# Designing a minibinder against a bacterial DUF2750 protein

The target is a bacterial DUF2750 domain-containing protein, and the sequence used here may be just one domain of it. Its binding site spans helices, strands and loops, and mixes aromatic and aliphatic surfaces with charged side chains and exposed backbone.

Target sequence: MQLEELKGKLALFKFAEEIRDDLPLFQLYKDEVWAVVTGIDDVGIWIENPSYELGVWWDDQGDLIPPNKQVKEKVKANILIPWRFIKAVMSVEDERFQKVKSKQLPGFQVYR

The starting binder is a helical protein of 91 residues that meets the target mainly through helix 3, with further contacts from helix 1.

Starting binder sequence: GADRVLELLDRFDRLVDESFEVINSGASPRELRRYIEEFKRRYQEIMRELAEELKTSDDKIFVILVMWSIKSDYDQVLGALEYWLKLLEKQ

Backbone model:
């Protein structure tokens, strides 16, 4: 399989440990991620978080707004992961799996 | 069969949806800790049932891929729950 054949497909990513603490910024909480590939370029791979919650977490005083009082909307987000942070990619060609799984990327959104 | 595997996947998907609702509900750290233990228990029950399906399946590859995907999503959602617990405890 050529890399370009991954576009539009669900793949399993293993990310490098050095970006693990940055992943929650994109509402990814572990460095092993099933994600749909939305783009590939010289810098890296674009993956989708289909349920990114766009919201305001902090008030103008810097205090956390209680989650039940936050205004939030779900959006599709595309995240660029540079090649140097990708340890492995696995694609599964069973169409039943691709169809069933592609809608399942948990996320929790941040917006200001 | 395959219908049962898809039913178990759907059950896990609903568990994931519930986890987002709990995170977004304003749960206290105590309530969130309690939910995390229940979340783990329900995940283990789903995986146990999938393991039983695997023993008799005509399509073992599909069952394994579903179990792998559920485990990966479980790890993400558990990570999210634990992340929020730590954030709320720092208040």
């Amino acid at each position: 399989m050529q890399l370009e054949e991954l576009k539009g497909k669900l793949a399993l990513f293993k990310f490098a440990e050095e970006i693990r603490d940055d992943l929650p910024l994109f509402q990814l909480y572990k460095d092993e991620v099933w994600a749909v590939v939305t783009g590939i370029d010289d810098v890296g791979i674009w993956i989708e978080n289909p349920s990114y919650e766009l919201g305001v977490w902090w008030d103008d005083q810097g205090d956390l707004i209680p989650p039940n009082k936050q205004v939030k909307e779900k959006v599709k987000a595309n995240i660029l992961i540079p090649w140097r942070f990708i340890k492995a990619v696995m694609s599964v060609e069973d169409e039943r799996f691709q169809k069933v799984k592609s809608k399942q990327l948990p996320g929790f959104q941040v917006y200001r | 069969g395959a219908d049962r595997v898809l039913e178990l996947l759907d059950r896990f998907d609903r568990l994931v949806d519930e986890s987002f609702e709990v995170i977004n509900s304003g749960a206290s750290p105590r309530e969130l800790r309690r939910y995390i233990e229940e979340f783990k228990r329900r995940y283990q029950e789903i995986m146990r049932e999938l393991a039983e399906e695997l023993k008799t399946s005509d399509d073992k590859i599909f069952v394994i891929l579903v179990m792998w995907s559920i485990k990966s999503d479980y790890d993400q959602v558990l990570g999210a729950l634990e992340y929020w617990l730590k954030l709320l405890e720092k208040q």

All structures and outcomes here are computed predictions, so experiments might show something different. Each candidate makes changes to the parent sequence, meaning the best binder so far, and is compared with it.

Candidate 1. The changes are Gln76→Tyr and Leu87→Val, both in helix 3. Gln76 hydrogen-bonds to the target backbone at Tyr29, Lys30 and Glu32, while Leu87 rests on target Trp57. Given these changes, the binder is predicted to bind worse, so the parent stays. Tyr76 bonds to the backbone of target Gln27 instead, Val87 finds no steady partner, and binder Trp84 loses target Trp57. Both the displaced hydrogen bonds and the thinner packing may contribute.

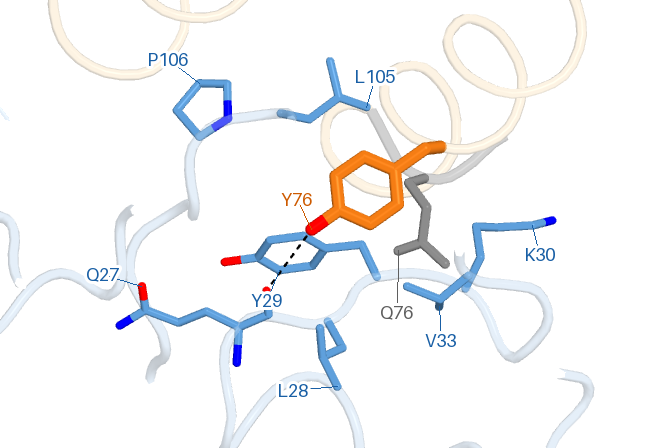
Gln76→Tyr with target Gln27, Tyr29 and Lys30, showing the old side chain in gray, the new one in orange and target residues in blue. In every panel, a dashed line is a polar contact in that particular model; a bond that most other predictions lack is treated as absent in the text.

Candidate 2. Ser69→Ala and Ala80→Lys also lie in helix 3. Ser69 sits against target Phe97 and Lys101, hydrogen-bonding to the latter, and Ala80 touches target Tyr29. Assuming the binder acquires both, the complex is predicted to be more stable, and this becomes the parent sequence. Ala69 keeps both neighbors without the hydrogen bond, and Lys80 stays on Tyr29. Alanine may favor the helix, and lysine's long chain may cover the ring better, but their effects cannot be separated.

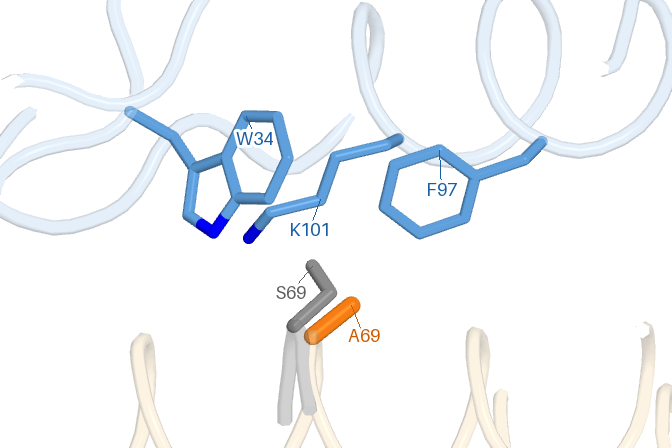
Ser69→Ala with target Trp34, Phe97 and Lys101.

Candidate 3. Leu9→Met alters a helix 1 contact with target Val100, and Asp73→Ile replaces a helix 3 residue that forms a salt bridge with target Lys101 and touches Pro106. For this variant, predicted affinity holds about steady, and the parent is kept. Met9 now meets target Leu105, and Ile73 meets target Phe108. New hydrophobic contacts plausibly offset the lost salt bridge.

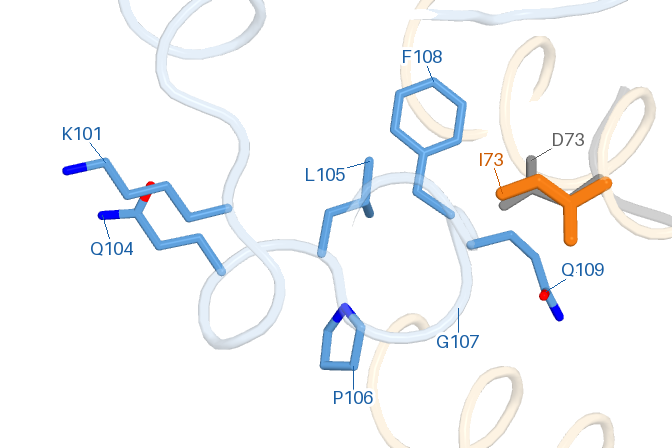
Asp73→Ile with target Lys101, Pro106 and Phe108.

Candidate 4. Asn24→Phe in helix 1 and Gln76→Ile make two polar positions hydrophobic. Asn24 hydrogen-bonds to target Lys72, and Gln76 to the target backbone around Lys30. With these changes the binder is expected to bind far worse, and neither is kept. No reliable bound arrangement emerges, so the new contacts are unknown. Neither side chain can form its predecessor's hydrogen bonds, which is a possible cause.

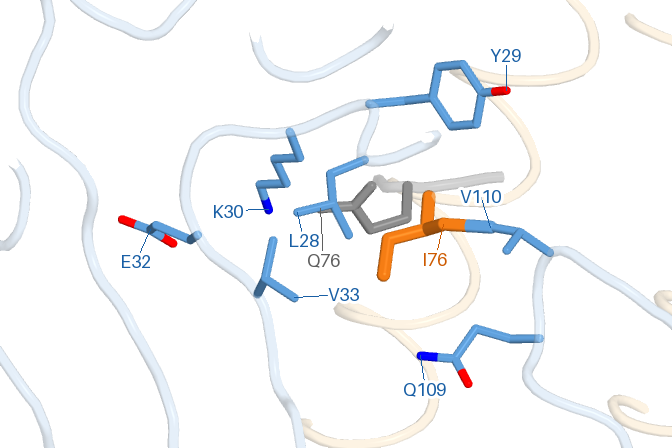
Gln76→Ile with target Tyr29, Lys30 and Glu32.

Candidate 5. Asn24→Ser shortens the partner of target Lys72, and Leu87→Phe enlarges a residue now nestled among target Trp57, Trp58 and Leu64. The complex is expected to be less stable, so the parent stands. Ser24 makes a backbone-to-backbone hydrogen bond with target Asn68, while Phe87 retains only Leu64. A flat ring may fit beside the two tryptophans less well than branched leucine.

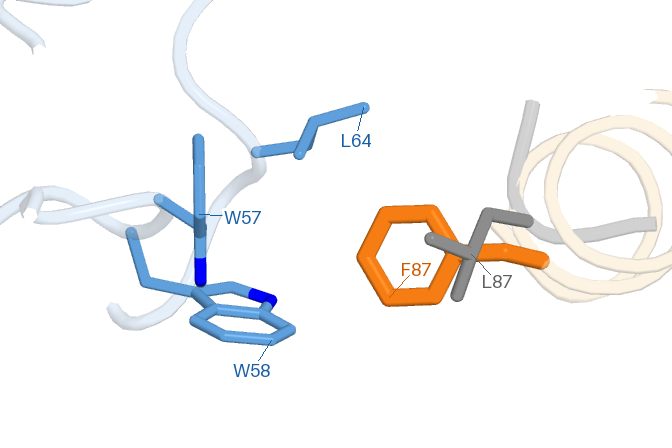
Leu87→Phe with target Trp57, Trp58 and Leu64.

Candidate 6. Helix 3 receives Ala69→Glu, Tyr83→Leu and Leu87→Trp. Ala69 lies against target Phe97 and Lys101, Tyr83 against target Pro24, Tyr29 and Trp57, and Leu87 against the target's Trp57 patch. Predicted affinity declines sharply, and the changes are dropped. The binder cannot be placed with confidence. A charge beside Phe97, a lost aromatic ring and extra bulk at position 87 could each be responsible.

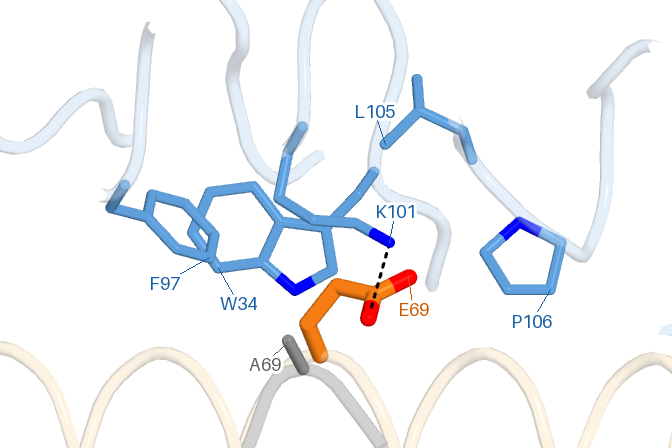
Ala69→Glu with target Trp34, Phe97 and Lys101.

Candidate 7. Ile23→Glu changes a helix 1 residue that grazes target Pro67, and Gln76→Met replaces the amide that bonds to the target backbone. This binder is predicted to bind worse, leaving the parent in place. Met76 lies against target Leu28, Tyr29 and Val33 without hydrogen bonds, and Glu23 sits near target Glu53. Lost bonds and repulsion between like charges probably outweigh a new salt bridge from binder Lys80 to that same glutamate.

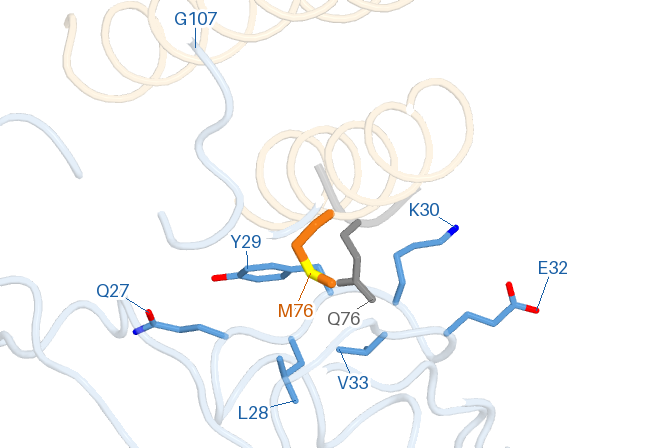
Gln76→Met with target Leu28, Tyr29 and Val33.

Candidate 8. Val16→Ala and Asn24→Val both fall in helix 1, where Val16 brushes target Arg112 and Asn24 bonds to target Lys72. With both, the modelled complex is less stable, and the parent is retained. Ala16 only skims target Val110, and Val24 skims target Pro67 and Asn68. Binder Asp13 also stops packing against target Gln104, suggesting that helix 1 sits less snugly.

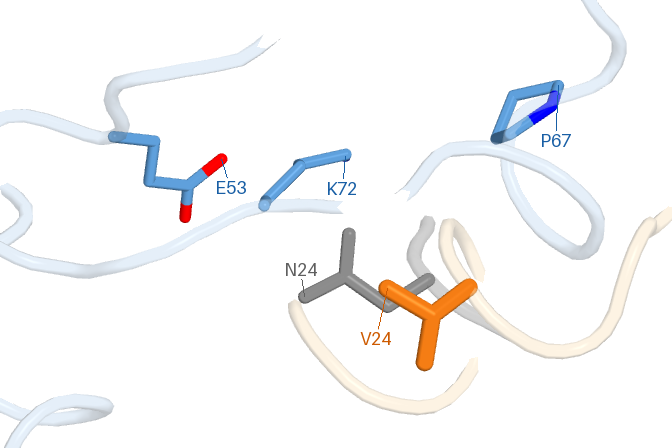
Asn24→Val with target Glu53, Pro67 and Lys72.

Candidate 9. The changes are Leu9→Arg, Asp13→Gly and Gln76→Arg. Leu9 touches target Val100, Asp13 hydrogen-bonds to target Gln104, and Gln76 holds the target backbone around Lys30. For this variant, computed affinity falls steeply, and nothing carries forward. Its placement is too uncertain to assign contacts. Glycine may weaken helix 1, and arginine may suit neither a hydrophobic contact nor glutamine's bonding geometry.

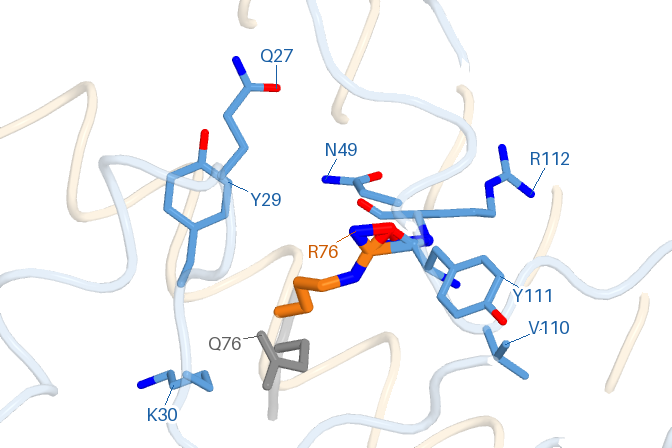
Gln76→Arg with target Gln27, Tyr29 and Lys30.

Candidate 10. Ile23→Leu comes with Leu87→Glu and, at the binder's tail, Gln91→Leu. Ile23 and Gln91 lightly touch target Pro67 and Leu64 respectively, while Leu87 contacts target Trp57, Trp58 and Leu64. Given all three, the binder is expected to bind worse, so they are set aside. The binder shifts on the target, with Leu23 still marginal, Leu91 reaching target Pro66 and Glu87 keeping only Leu64. A carboxylate is probably a poor match for this hydrophobic patch.

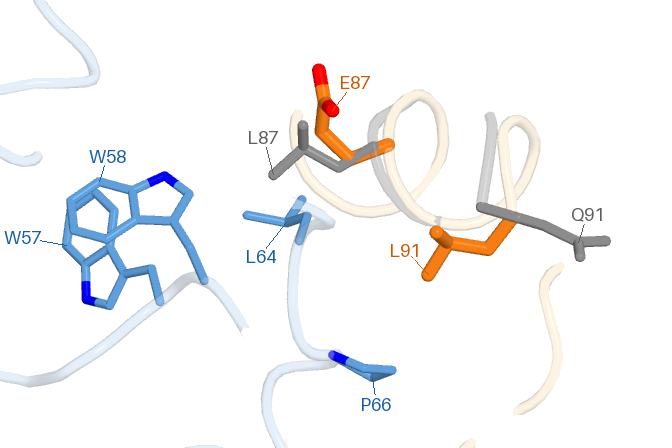
Leu87→Glu and Gln91→Leu with target Trp57, Trp58, Leu64 and Pro66.

Candidate 11. Asn24→Ser, at the contact with target Lys72, is paired with Leu65→Ala, which trims a helix 3 residue lying on target Val92, Asp94 and Phe97. The complex is predicted to be about as stable as before, and the parent stays. Ser24 again bonds through its backbone to target Asn68. Ala65 and binder Ile61 both meet target Arg96 and Phe97, perhaps compensating for the leucine. The tolerance of Ser24 here points toward Phe87 as the liability in candidate 5.

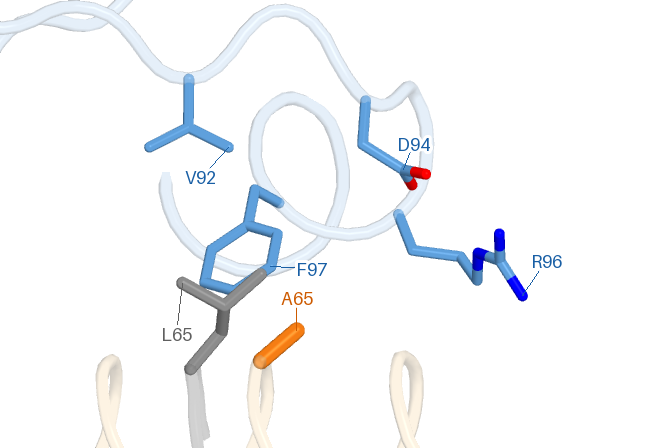
Leu65→Ala with target Val92, Asp94, Arg96 and Phe97.

Candidate 12. Asp13→Glu lengthens the hydrogen-bond partner of target Gln104, and Leu88→Ile reshapes a helix 3 contact with target Pro67. Predicted affinity is essentially unchanged, and neither change is adopted. Glu13 has no lasting target contact, and Ile88 only brushes target Leu64 and Pro67. The original contacts therefore seem to contribute little.

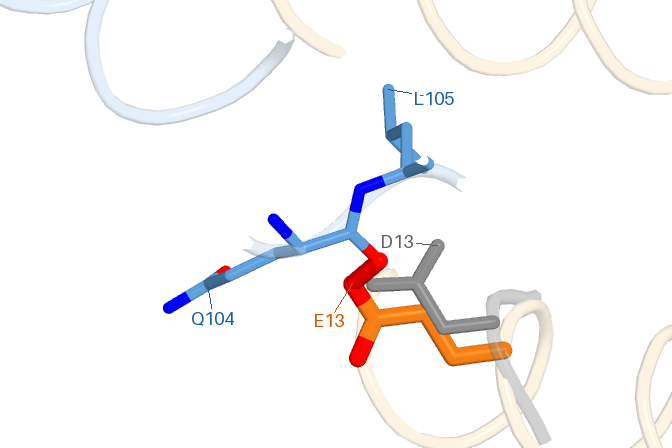
Asp13→Glu with target Gln104 and Leu105.

Candidate 13. Tyr83→Ile replaces the ring that meets target Pro24, Tyr29 and Trp57, while Gln91→Met alters a glancing contact with target Leu64. So changed, the binder is predicted to bind worse, and the parent remains. Ile83 keeps Pro24 and Tyr29 but misses Trp57, and binder Trp68 loses target Trp34. Met91 settles on target Leu64 and Pro66, apparently without making up for tyrosine's reach.

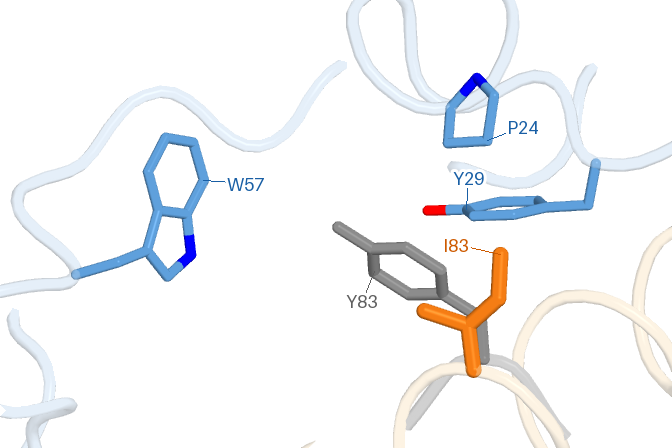
Tyr83→Ile with target Pro24, Tyr29 and Trp57.

Candidate 14. This combines Asp13→Tyr, Gln76→Lys and Trp84→Leu. Asp13 bonds to target Gln104, Gln76 bonds to the target backbone, and Trp84 in helix 3 covers target Trp57, Leu64 and Pro67. The complex is expected to be far less stable, and the changes are discarded. There is no dependable structure to inspect. Lysine cannot both donate and accept hydrogen bonds as glutamine does, and leucine offers less surface than tryptophan, so either could contribute.

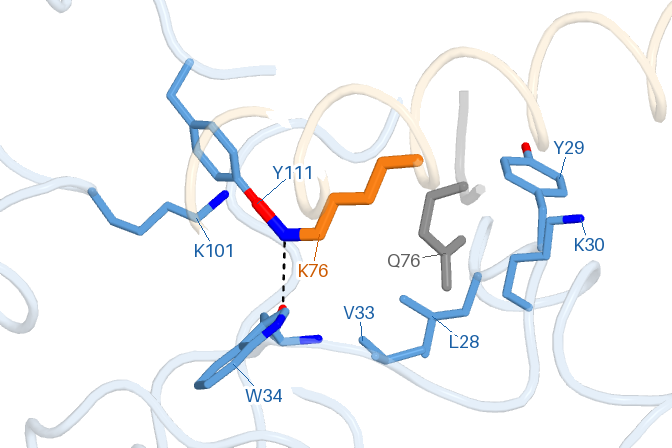
Gln76→Lys with target Tyr29, Lys30 and Val33.

Candidate 15. Phe20→Asn changes a helix 1 residue resting on target Gln109, and Ser72→Val changes a helix 3 residue that scarcely reaches target Glu32, Trp34 and Pro106. For this variant, predicted affinity improves, making it the parent sequence. Asn20 hydrogen-bonds to Gln109, and Val72 fits against target Leu12, Glu32, Val33 and Trp34. Valine appears to fill a largely hydrophobic space that serine leaves open, though the new hydrogen bond may share the credit.

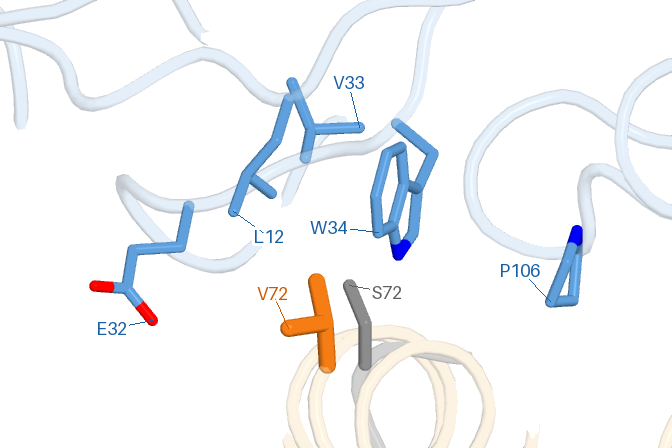
Ser72→Val with target Leu12, Glu32, Val33 and Trp34.

Candidate 16. Gly26→Asn adds a side chain in a binder loop that skirts target Asn68, and Leu87→Phe again alters the contact with target Trp57, Trp58 and Leu64. With this pair the binder is expected to bind worse, so neither is kept. Asn26 leans on Asn68, but Phe87 loses both tryptophans, and binder Trp84 loses Trp57 too. The resemblance to candidate 5 strengthens the inference that this patch prefers leucine's shape.

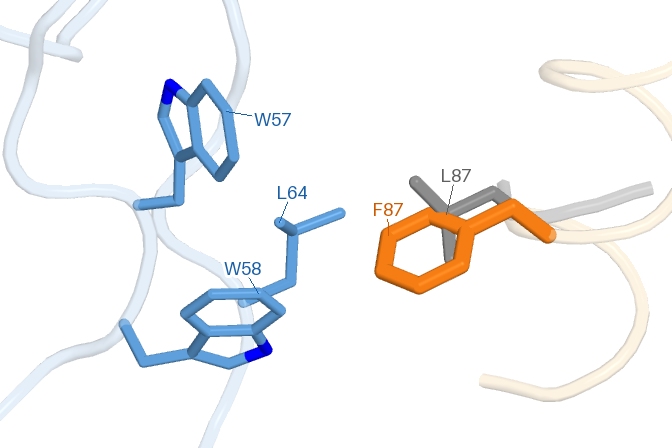
Leu87→Phe with target Trp57, Trp58 and Leu64.

Candidate 17. The changes are Asn24→Asp and, in helix 3, Trp68→Leu and Asp75→Glu. In the current parent, Asn24 bonds to target Lys72 and the Asn68 backbone, Trp68 contacts target Leu12 and Met90, and Asp75 grazes target Lys30. With all three, the modelled complex is more stable, and they carry forward. Asp24 keeps the backbone bond and forms a salt bridge with Lys72, despite the nearby negative charge of target Glu53. Leu68 rests on target Trp34, while Glu75 stays peripheral. The charge pair or the repacking could explain the gain.

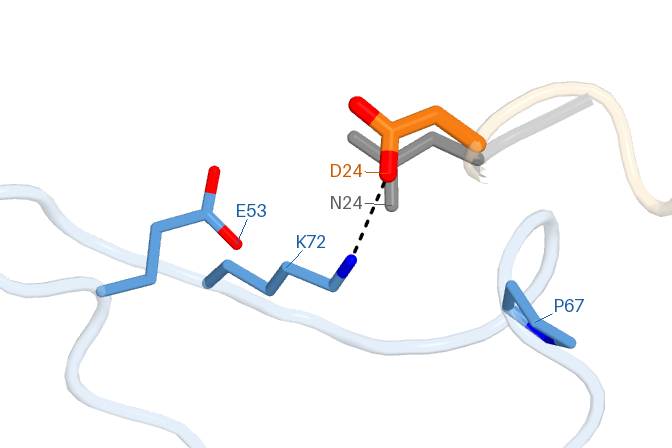
Asn24→Asp with target Glu53, Pro67 and Lys72.

Candidate 18. Asp13→Asn neutralizes a residue touching target Gln104, and Arg33→Glu reverses a helix 2 charge with no regular target partner. Computed affinity holds roughly steady, and the parent stays. Asn13 still touches Gln104, and Glu33 remains without a partner, suggesting that neither charge matters much to the interface.

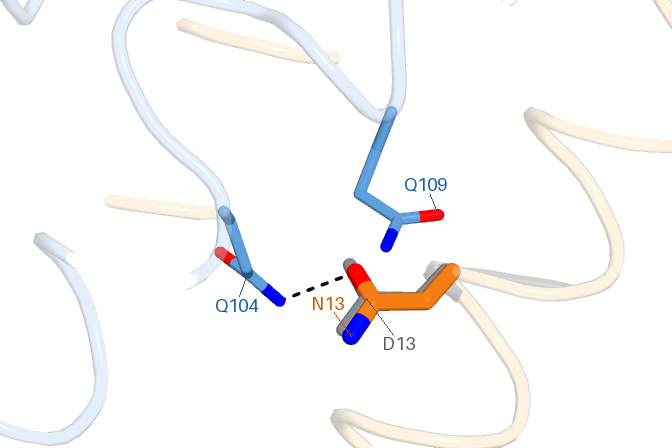
Asp13→Asn with target Gln104 and Gln109.

The best design overall is candidate 17, which is predicted to bind far better than the starting binder. It carries Phe20→Asn, Asn24→Asp, Trp68→Leu, Ser69→Ala, Ser72→Val, Asp75→Glu and Ala80→Lys.

Final binder sequence: GADRVLELLDRFDRLVDESNEVIDSGASPRELRRYIEEFKRRYQEIMRELAEELKTSDDKIFVILVMLAIKVDYEQVLGKLEYWLKLLEKQ

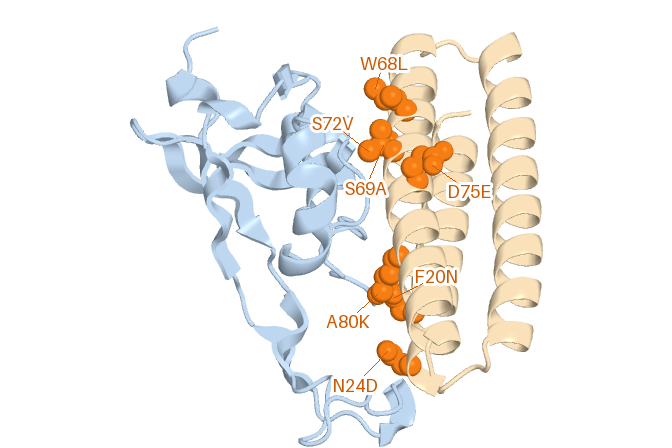
The final complex, with the target in pale blue, the binder in pale orange and side chains that differ from the start as orange spheres.

The predictions favor a binder whose helix 3 carries the interface, with Gln76 hydrogen-bonding to the target backbone at Tyr29, Lys30 and Glu32. Toward the end of that helix, they favor aromatic Tyr83 and Trp84 and branched Leu87 against the target surface formed by Pro24, Tyr29, Trp57, Trp58 and Leu64. Every candidate that replaces one of these four binder residues is predicted to fare worse, although each carries more than one change.

Earlier in helix 3, the favored combinations place compact hydrophobic side chains on the target: Leu68 and Val72 at target Trp34, and Ala69 at target Phe97. They also include Lys80 over target Tyr29 and Asp24 paired with target Lys72. Binder Asn20 is retained, but its hydrogen bond does not persist in the final structure, so its role is less certain. Binder positions 13, 65 and 73 appear to allow some variation.

The predictions argue against giving up the amide at binder position 76, shrinking the rings at 83 and 84, or putting a smaller, aromatic or acidic residue at 87. They favor hydrophobic side chains sized to each patch, with polar groups kept where the target offers its backbone.